The starting design was a 113-residue nanobody modelled against a bacterial DUF4242 domain-containing protein. All structures and outcomes here were computed, so every statement about binding is a prediction from a modelled interface, not a measurement.

Target sequence: MNTYMIRRRSAWKTPQELEEAANRSKRVGNEEMPDQVRWIRSYVVEEEDGQLGTVCIYQATDPEAIREHAKRAGLQADEIIPVAETVVVREDPA

Starting nanobody: QVQLVESGGGLVQPGRSLRLSCAASGYTISLHFAAWYRQAPGKQRELVASISGSGRTYYADSVKGRFTISRDNGKNTVYLQMNSLKPEDTAVYYCNVMLPGYWGQGTQVTVSS

Co-folded model of the target and the binder:
């Protein structure tokens, strides 16, 4: 599997909408598509318009697996970018 | 082991105030969305307030202007200041870290004459 970055811009108005979407995303990835996608990490970002977006890191067999996961989970998937390299200077804060 | 411990609940008369606290361990609460939920008997659990890692706050319409969510990063603690309490605010209040979904055990708030 390869690593991809998925940018979801201004997709949620409230933290509750985001939580519901995250729960669907986790269920689809873990229960329906475990051999095709693996959710690694996300950063939730505050967009300029006051909405919430994400920068997500997934492993997947190909971008089409990411699109299928997004379709089942009700997520945007317009920006899927292959990750060329991972540089870890420090681990995320615990 | 992540733990969230709520405190500050109790029985109060309408119009009074309470301050709930949620102390976190094993998790740096200030880096993430933290929230207060409540569940009244026979009702679905509902979001009351949340605070983002940057300090931006969100409130349910039913509590806007009466409740304030805040946090103390030095104590790894989230607060809910509840003013002008009404009988309709009677519920078990839960502290939550919204993603990945850690929950406290809850603290009872009862507002009655």

Residues are numbered sequentially along each chain, without an antibody numbering scheme. The nanobody sat against a target helix, with its CDR3 residues Met98 and Leu99 covering the target's Pro15, Leu18 and Glu19. Phe33 in CDR1 and Tyr58 in CDR2 also met Pro15, while the framework's Tyr37 hydrogen-bonded to Glu19 and Leu47 rested against Gln16. Nearby, CDR2 reached the target's strand residues Glu46 and Gly50, and CDR1 met its C-terminal Pro93 and Ala94.

Each step below was compared with the reference, the best design up to that point. Substitutions always refer to the nanobody.

## Step 1: L31F/F33V

Both substitutions fell in CDR1, where Leu31 lay against the target's Pro93 and Phe33 against its Pro15 and Leu52. The pair was predicted to be deleterious and was discarded. The variant had no reliable placement on the target, so its contacts could not be read, and this step alone could not separate the two effects.

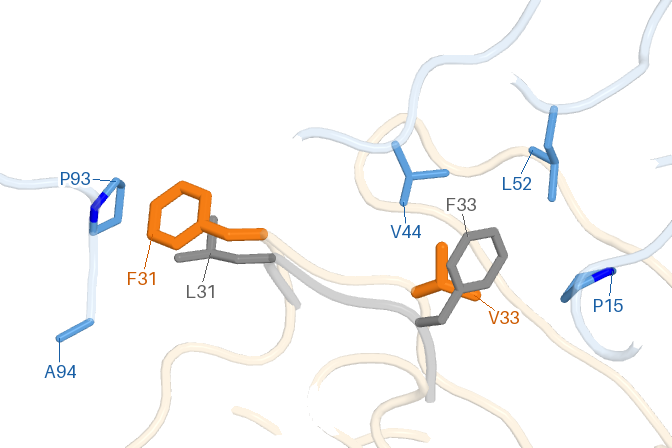
L31F/F33V near the target's Pro15, Leu52 and Pro93, with old side chains in gray, new ones in orange and target residues in blue. The close-ups each come from a single predicted structure, whose polar contacts are dashed; the discussion ignores those that don't recur across predictions.

## Step 2: S50G/S54D

In CDR2, Ser50 grazed the target's Pro15 and Ser54 hydrogen-bonded to its Glu46. Predicted affinity decreased, and the model settled on no clear binding mode. Aspartate could have put a negative charge beside Glu46, although the added flexibility of glycine may also have mattered.

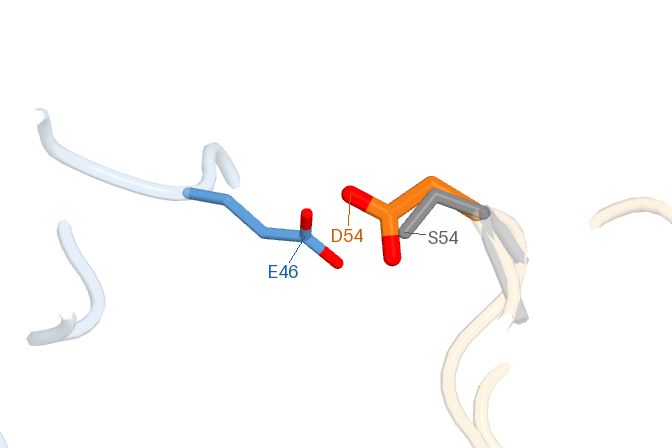
S54D beside the target's Glu46, with the variant laid onto the earlier design's pose.

## Step 3: T28P/L99P

Thr28 in CDR1 hydrogen-bonded to the backbone of the target's Ala94, partly through its own backbone, and Leu99 in CDR3 leaned on Leu18 and Glu19. The double proline variant was inferior by the score, with an uncertain pose. Proline lacks a backbone NH and restricts loop shape, so either substitution might have disturbed the fit.

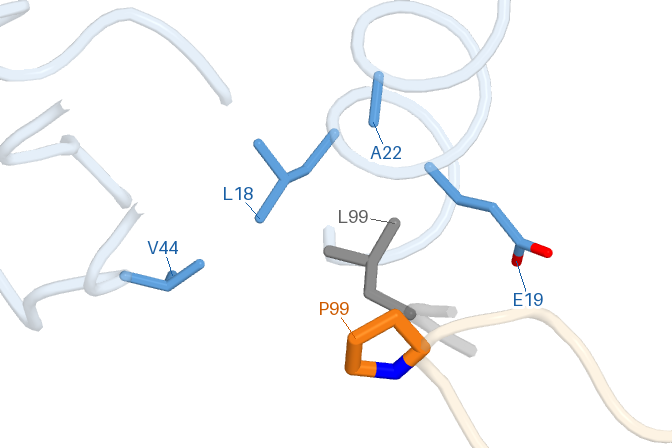
L99P with the target's Leu18, Glu19 and Ala22.

## Step 4: F33V

This time only Phe33 changed, the ring that spanned the target's Pro15 and Leu52. Valine was predicted to diminish binding, and the nanobody could not be placed with confidence. Valine is hydrophobic but probably too short to bridge those residues. This substitution could by itself account for step 1, leaving the effect of L31F open.

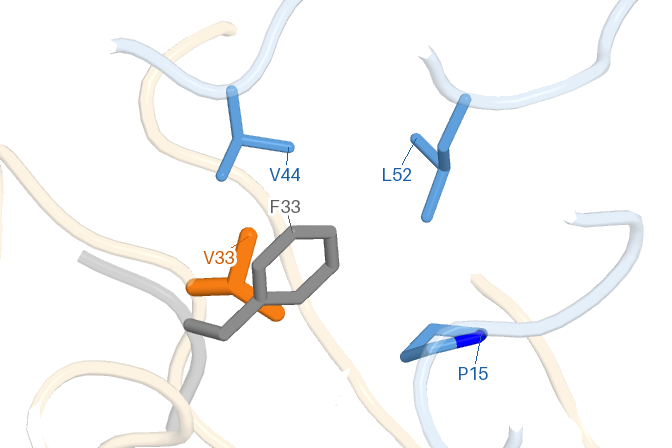
F33V facing the target's Pro15, Val44 and Leu52.

## Step 5: T28S

Serine kept the hydroxyl but dropped the methyl group of Thr28, the hydrogen-bonding partner of the target's Ala94. The change was predicted to be neutral, and the reference stayed. Ser28 only brushed Ala94, and the nanobody's Leu99 slipped off the target's Leu18, suggesting that neither contact was crucial.

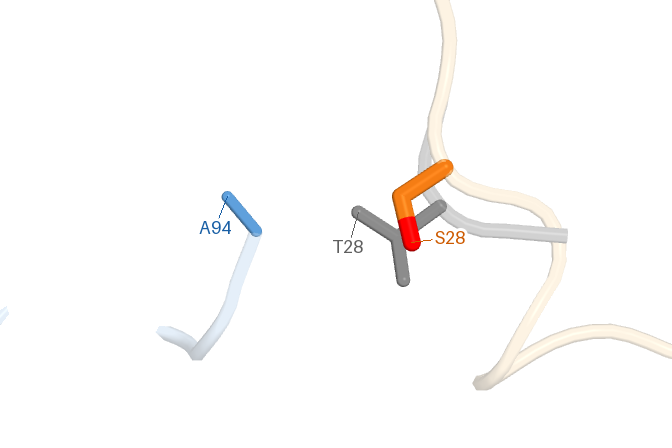
T28S next to the target's Ala94.

## Step 6: N96R

Asn96 in CDR3 made only faint contact with the target's Glu19. With arginine there, predicted affinity was essentially unchanged, so it was not kept. Arg96 formed a salt bridge with Glu19, while the nanobody's Thr28 lost a hydrogen bond to Ala94. These may have offset each other, or the ion pair may have barely repaid the cost of displacing water.

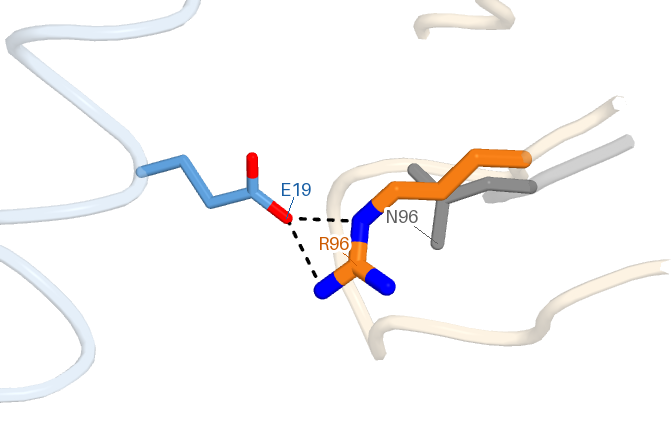
N96R and the target's Glu19.

## Step 7: F33S

A small polar serine replaced the Phe33 ring over the target's Pro15 and Leu52. The substitution was predicted to be deleterious and left the pose unresolved. As with valine, the likely cause was lost cover over a nonpolar patch.

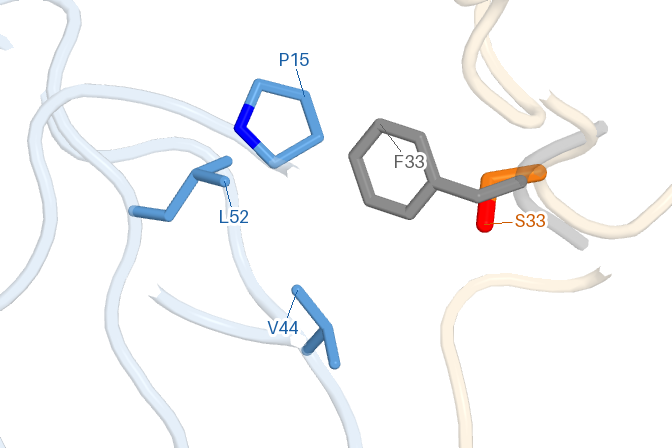
F33S opposite the target's Pro15, Val44 and Leu52.

## Step 8: R56H/L99I

Arg56 in CDR2 lay along the target's Glu46 and Gly50 and hydrogen-bonded to the Gly50 backbone, while Leu99 touched Leu18 and Glu19. Predicted affinity decreased, and no dependable complex emerged. Histidine lacks arginine's reach and steady positive charge, and isoleucine branches closer to the backbone than leucine. Either difference could have been responsible.

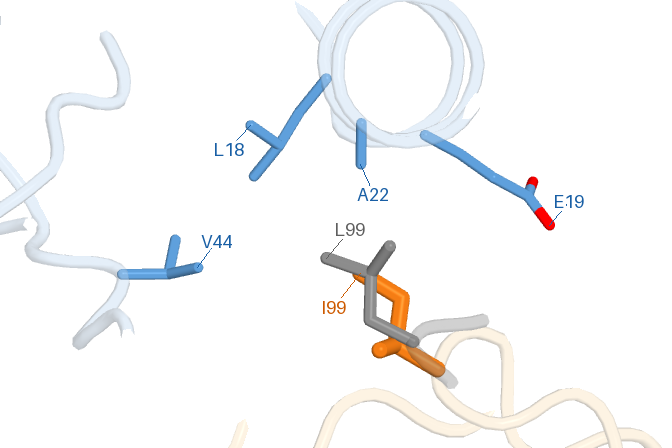
L99I near the target's Leu18, Glu19 and Ala22.

## Step 9: L31E/Y58F

Each of the original residues rested on a target proline, Leu31 on Pro93 and Tyr58 on Pro15. The variant was inferior by the score and had no well-defined pose. A charged glutamate seems a poor partner for a proline ring, but the loss of the tyrosine hydroxyl could not be ruled out as a cause.

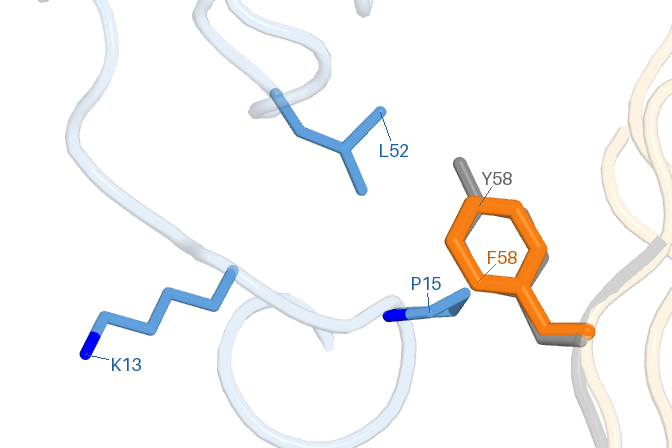
Y58F beside the target's Lys13, Pro15 and Leu52.

## Step 10: M98W

Met98 in CDR3 sat against the target's Pro15 and Glu19. Tryptophan was predicted to be neutral and was not carried forward. Trp98 held both contacts and added the target's Leu18, but the neighbouring Leu99 lost its own contact with that residue. The larger ring apparently took over surface that was already covered.

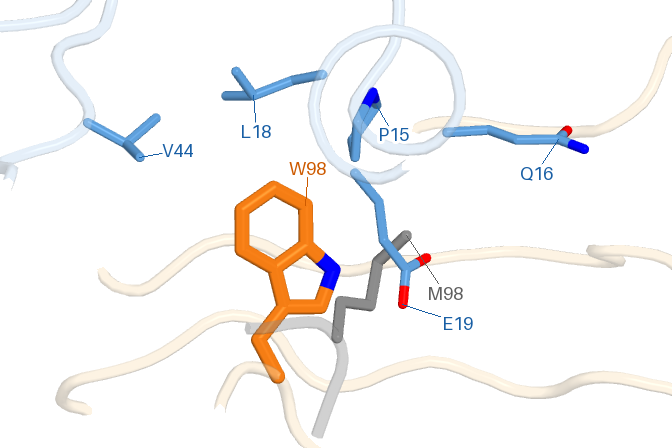
M98W against the target's Pro15, Leu18 and Glu19.

## Step 11: L31V

Valine shortened Leu31, the side chain resting on the target's Pro93. The variant was level with the reference by the score and was set aside. Val31 still reached Pro93, and the nanobody's Tyr58 picked up a contact with the target's Thr14. Position 31 seemed to tolerate a smaller hydrophobic residue.

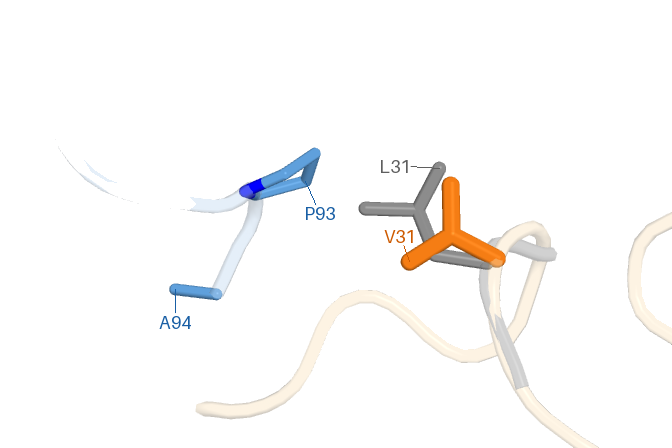
L31V by the target's Pro93 and Ala94.

## Step 12: P100G

Pro100 in CDR3 just skimmed the target's Lys26. Glycine left predicted affinity about where it was, and the reference stood. Gly100 had no consistent target contact, and the nanobody's Arg56 no longer nestled against Gly50. The proline probably contributed little to the interface.

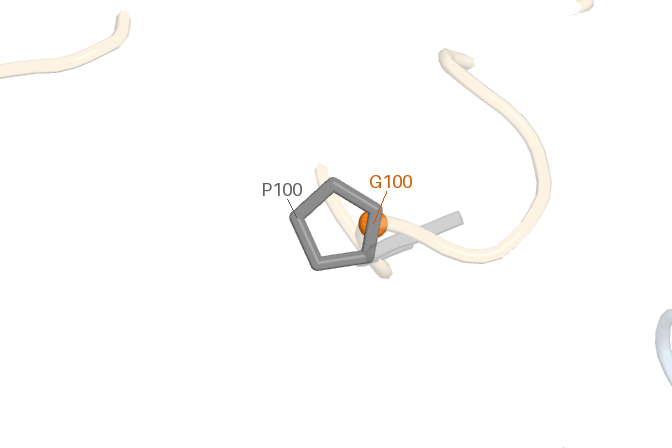
P100G, with no target residue close enough to be drawn.

## Step 13: S54T/R56Y

Ser54 and Arg56 both met the target's Glu46, and Arg56 also bonded to the Gly50 backbone. Replacing the two was predicted to diminish binding, and the pose became uncertain. Removing a positive charge near Glu46 is a plausible cause, as in step 8, but Arg56 was never changed alone.

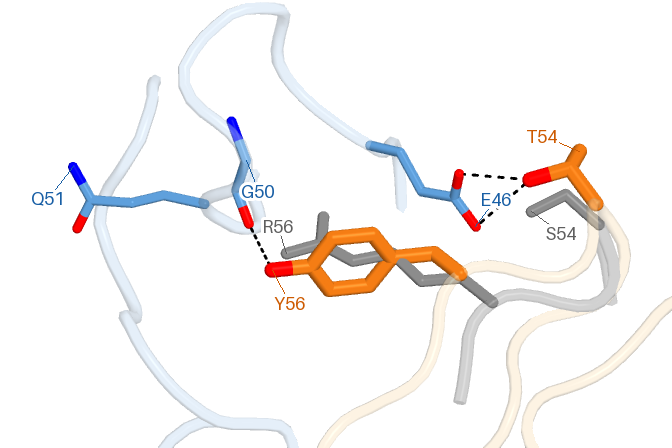
S54T/R56Y with the target's Glu46, Gly50 and Gln51.

## Step 14: F33R

Arginine brought a long, charged side chain to the site where Phe33 covered the target's Pro15 and Leu52. Predicted affinity decreased, again without a trustworthy pose. Taken with valine and serine, this suggested that the site needed bulk and nonpolar character together.

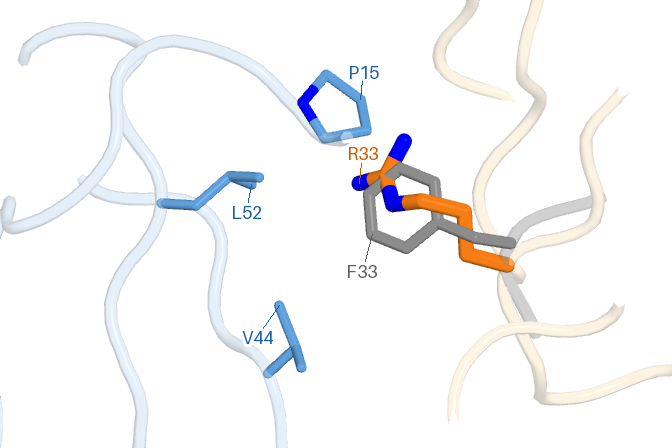
F33R near the target's Pro15, Val44 and Leu52.

## Step 15: S54K

Lysine replaced Ser54, which hydrogen-bonded to the target's Glu46. The substitution was predicted to be deleterious. With no credible pose, there were no contacts to explain why. Opposite charges evidently did not guarantee a gain, perhaps because a long lysine fitted this part of CDR2 poorly.

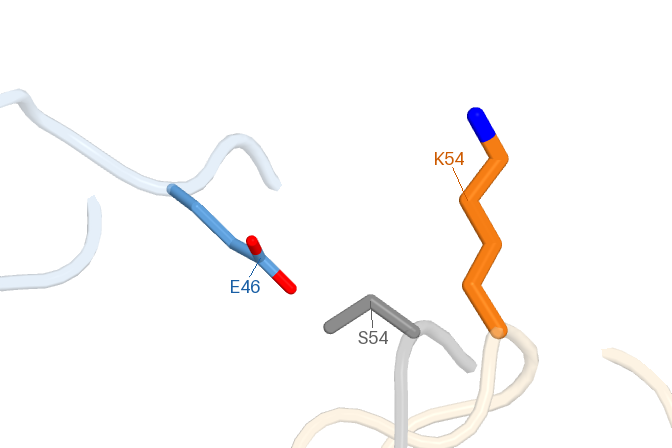
S54K beside the target's Glu46.

## Step 16: L99Y

An aromatic ring with a hydroxyl took the place of Leu99, which lay on the target's Leu18 and Glu19. The change was predicted to be neutral, so the starting design remained the reference. Tyr99 made only glancing contacts, with the target's Lys26 and Trp39, while the nanobody's Leu31 gained one with Ala94. The ring apparently found no snug seat on the helix.

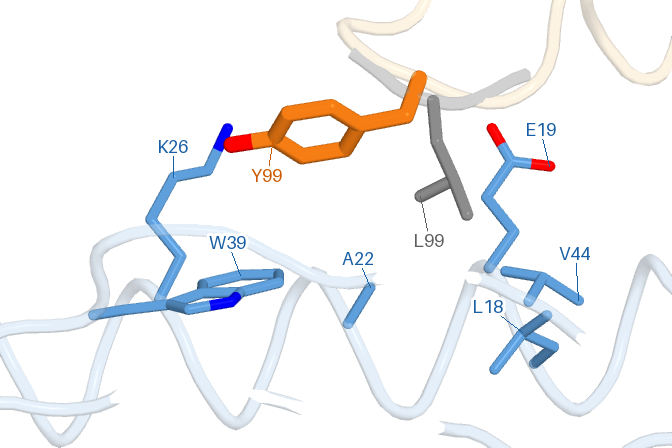
L99Y among the target's Leu18, Glu19, Ala22, Lys26 and Trp39.

## Step 17: Y58W

Tyr58 in CDR2 rested on the target's Pro15. Tryptophan was predicted to boost binding by a large margin, and this variant became the reference.

Trp58 spread across the target's Thr14, Pro15 and Leu52 and hydrogen-bonded to the Lys13 backbone. The indole likely suited this site because it offers both a broad nonpolar face and an NH donor. Elsewhere, the nanobody's Ser50 gained a hydrogen bond to Gln16 and Thr28 settled against Ala94, while the Tyr37 bond to Glu19 and Leu99's close contact with Leu18 were lost.

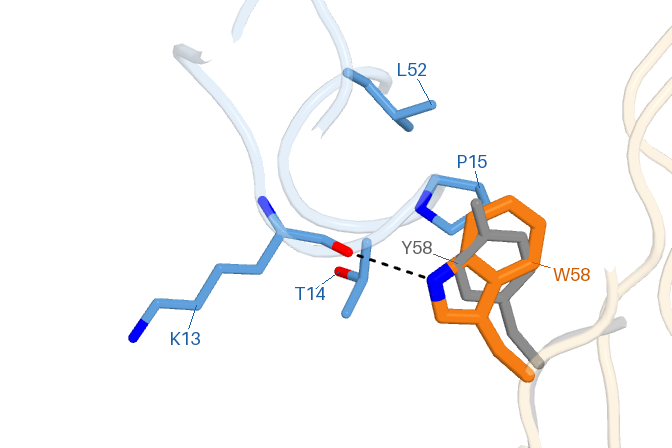
Y58W with the target's Lys13, Thr14, Pro15 and Leu52.

## Step 18: L31F/S54P

In the Trp58 reference, Leu31 still touched the target's Pro93 and Ser54 still hydrogen-bonded to its Glu46. The double variant was superior by the score, and both substitutions were carried forward.

Phe31 stayed on Pro93, while Pro54 gave up the hydrogen bond and only grazed Glu46, so that bond appeared dispensable here. An aromatic ring can stack well on proline, and the compact Pro54 may have stiffened CDR2. Neither was tested alone, however, so the gain could not be assigned to one.

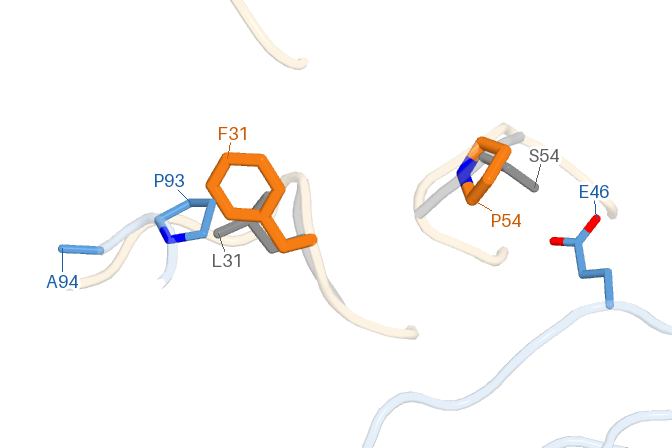
L31F/S54P near the target's Glu46, Pro93 and Ala94.

## Step 19: L99F

By now Leu99 only lightly touched the target's Leu18, Glu19 and Ala22. With phenylalanine, predicted affinity increased, and the variant became the reference. Phe99 sat firmly against all three, probably filling space that leucine had left along the helix. Tyrosine's neutral result might reflect its polar hydroxyl, but it was tested before the other substitutions were in place.

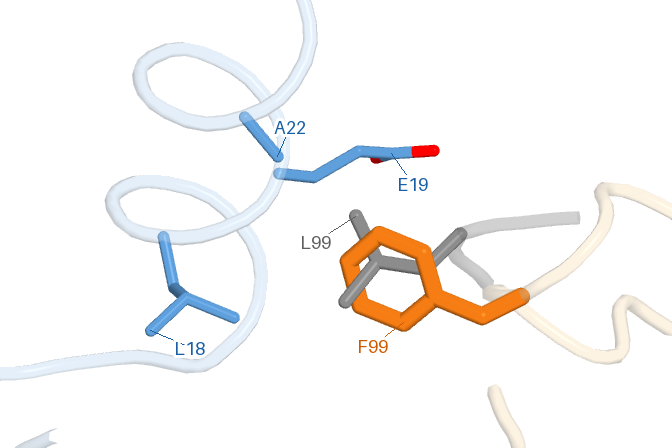
L99F against the target's Leu18, Glu19 and Ala22.

## What this target wants from a binder

The best design overall carried L31F/S54P/Y58W/L99F. It was far superior to the start by the score, although its modelled interface was only moderately confident.

Final nanobody: QVQLVESGGGLVQPGRSLRLSCAASGYTISFHFAAWYRQAPGKQRELVASISGPGRTWYADSVKGRFTISRDNGKNTVYLQMNSLKPEDTAVYYCNVMFPGYWGQGTQVTVSS

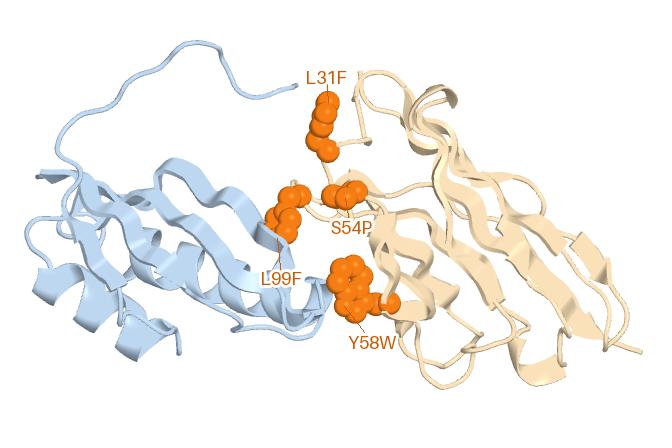
The final complex, with the target in pale blue, the nanobody in pale orange and side chains that differ from the start as orange spheres.

Above all, the predictions favor large nonpolar side chains around the target's Pro15 and Leu52. The nanobody's Phe33 covered both, along with Val44, and Trp58 combined similar coverage with a hydrogen bond to the Lys13 backbone. Along the helix, they favor phenylalanine at nanobody position 99, with methionine sufficient at 98. At position 31, a hydrophobic residue appeared to suit the target's Pro93.

Polar contacts surrounded this core in the final model. The nanobody's Tyr37 and Ser50 bonded to the target's Gln16, Ser52 to Glu46, and Arg56 and Thr28 to the backbones of Gly50 and Ala94, respectively.

The predictions argue against small or charged residues at nanobody position 33 and lysine at 54, where serine or proline served. They also suggest keeping Arg56, though it was only replaced in pairs. An added salt bridge to the target's Glu19 brought no predicted gain, nor did extra bulk over surface already covered. The models favored rings that extended the nonpolar contact while leaving Phe33 in place.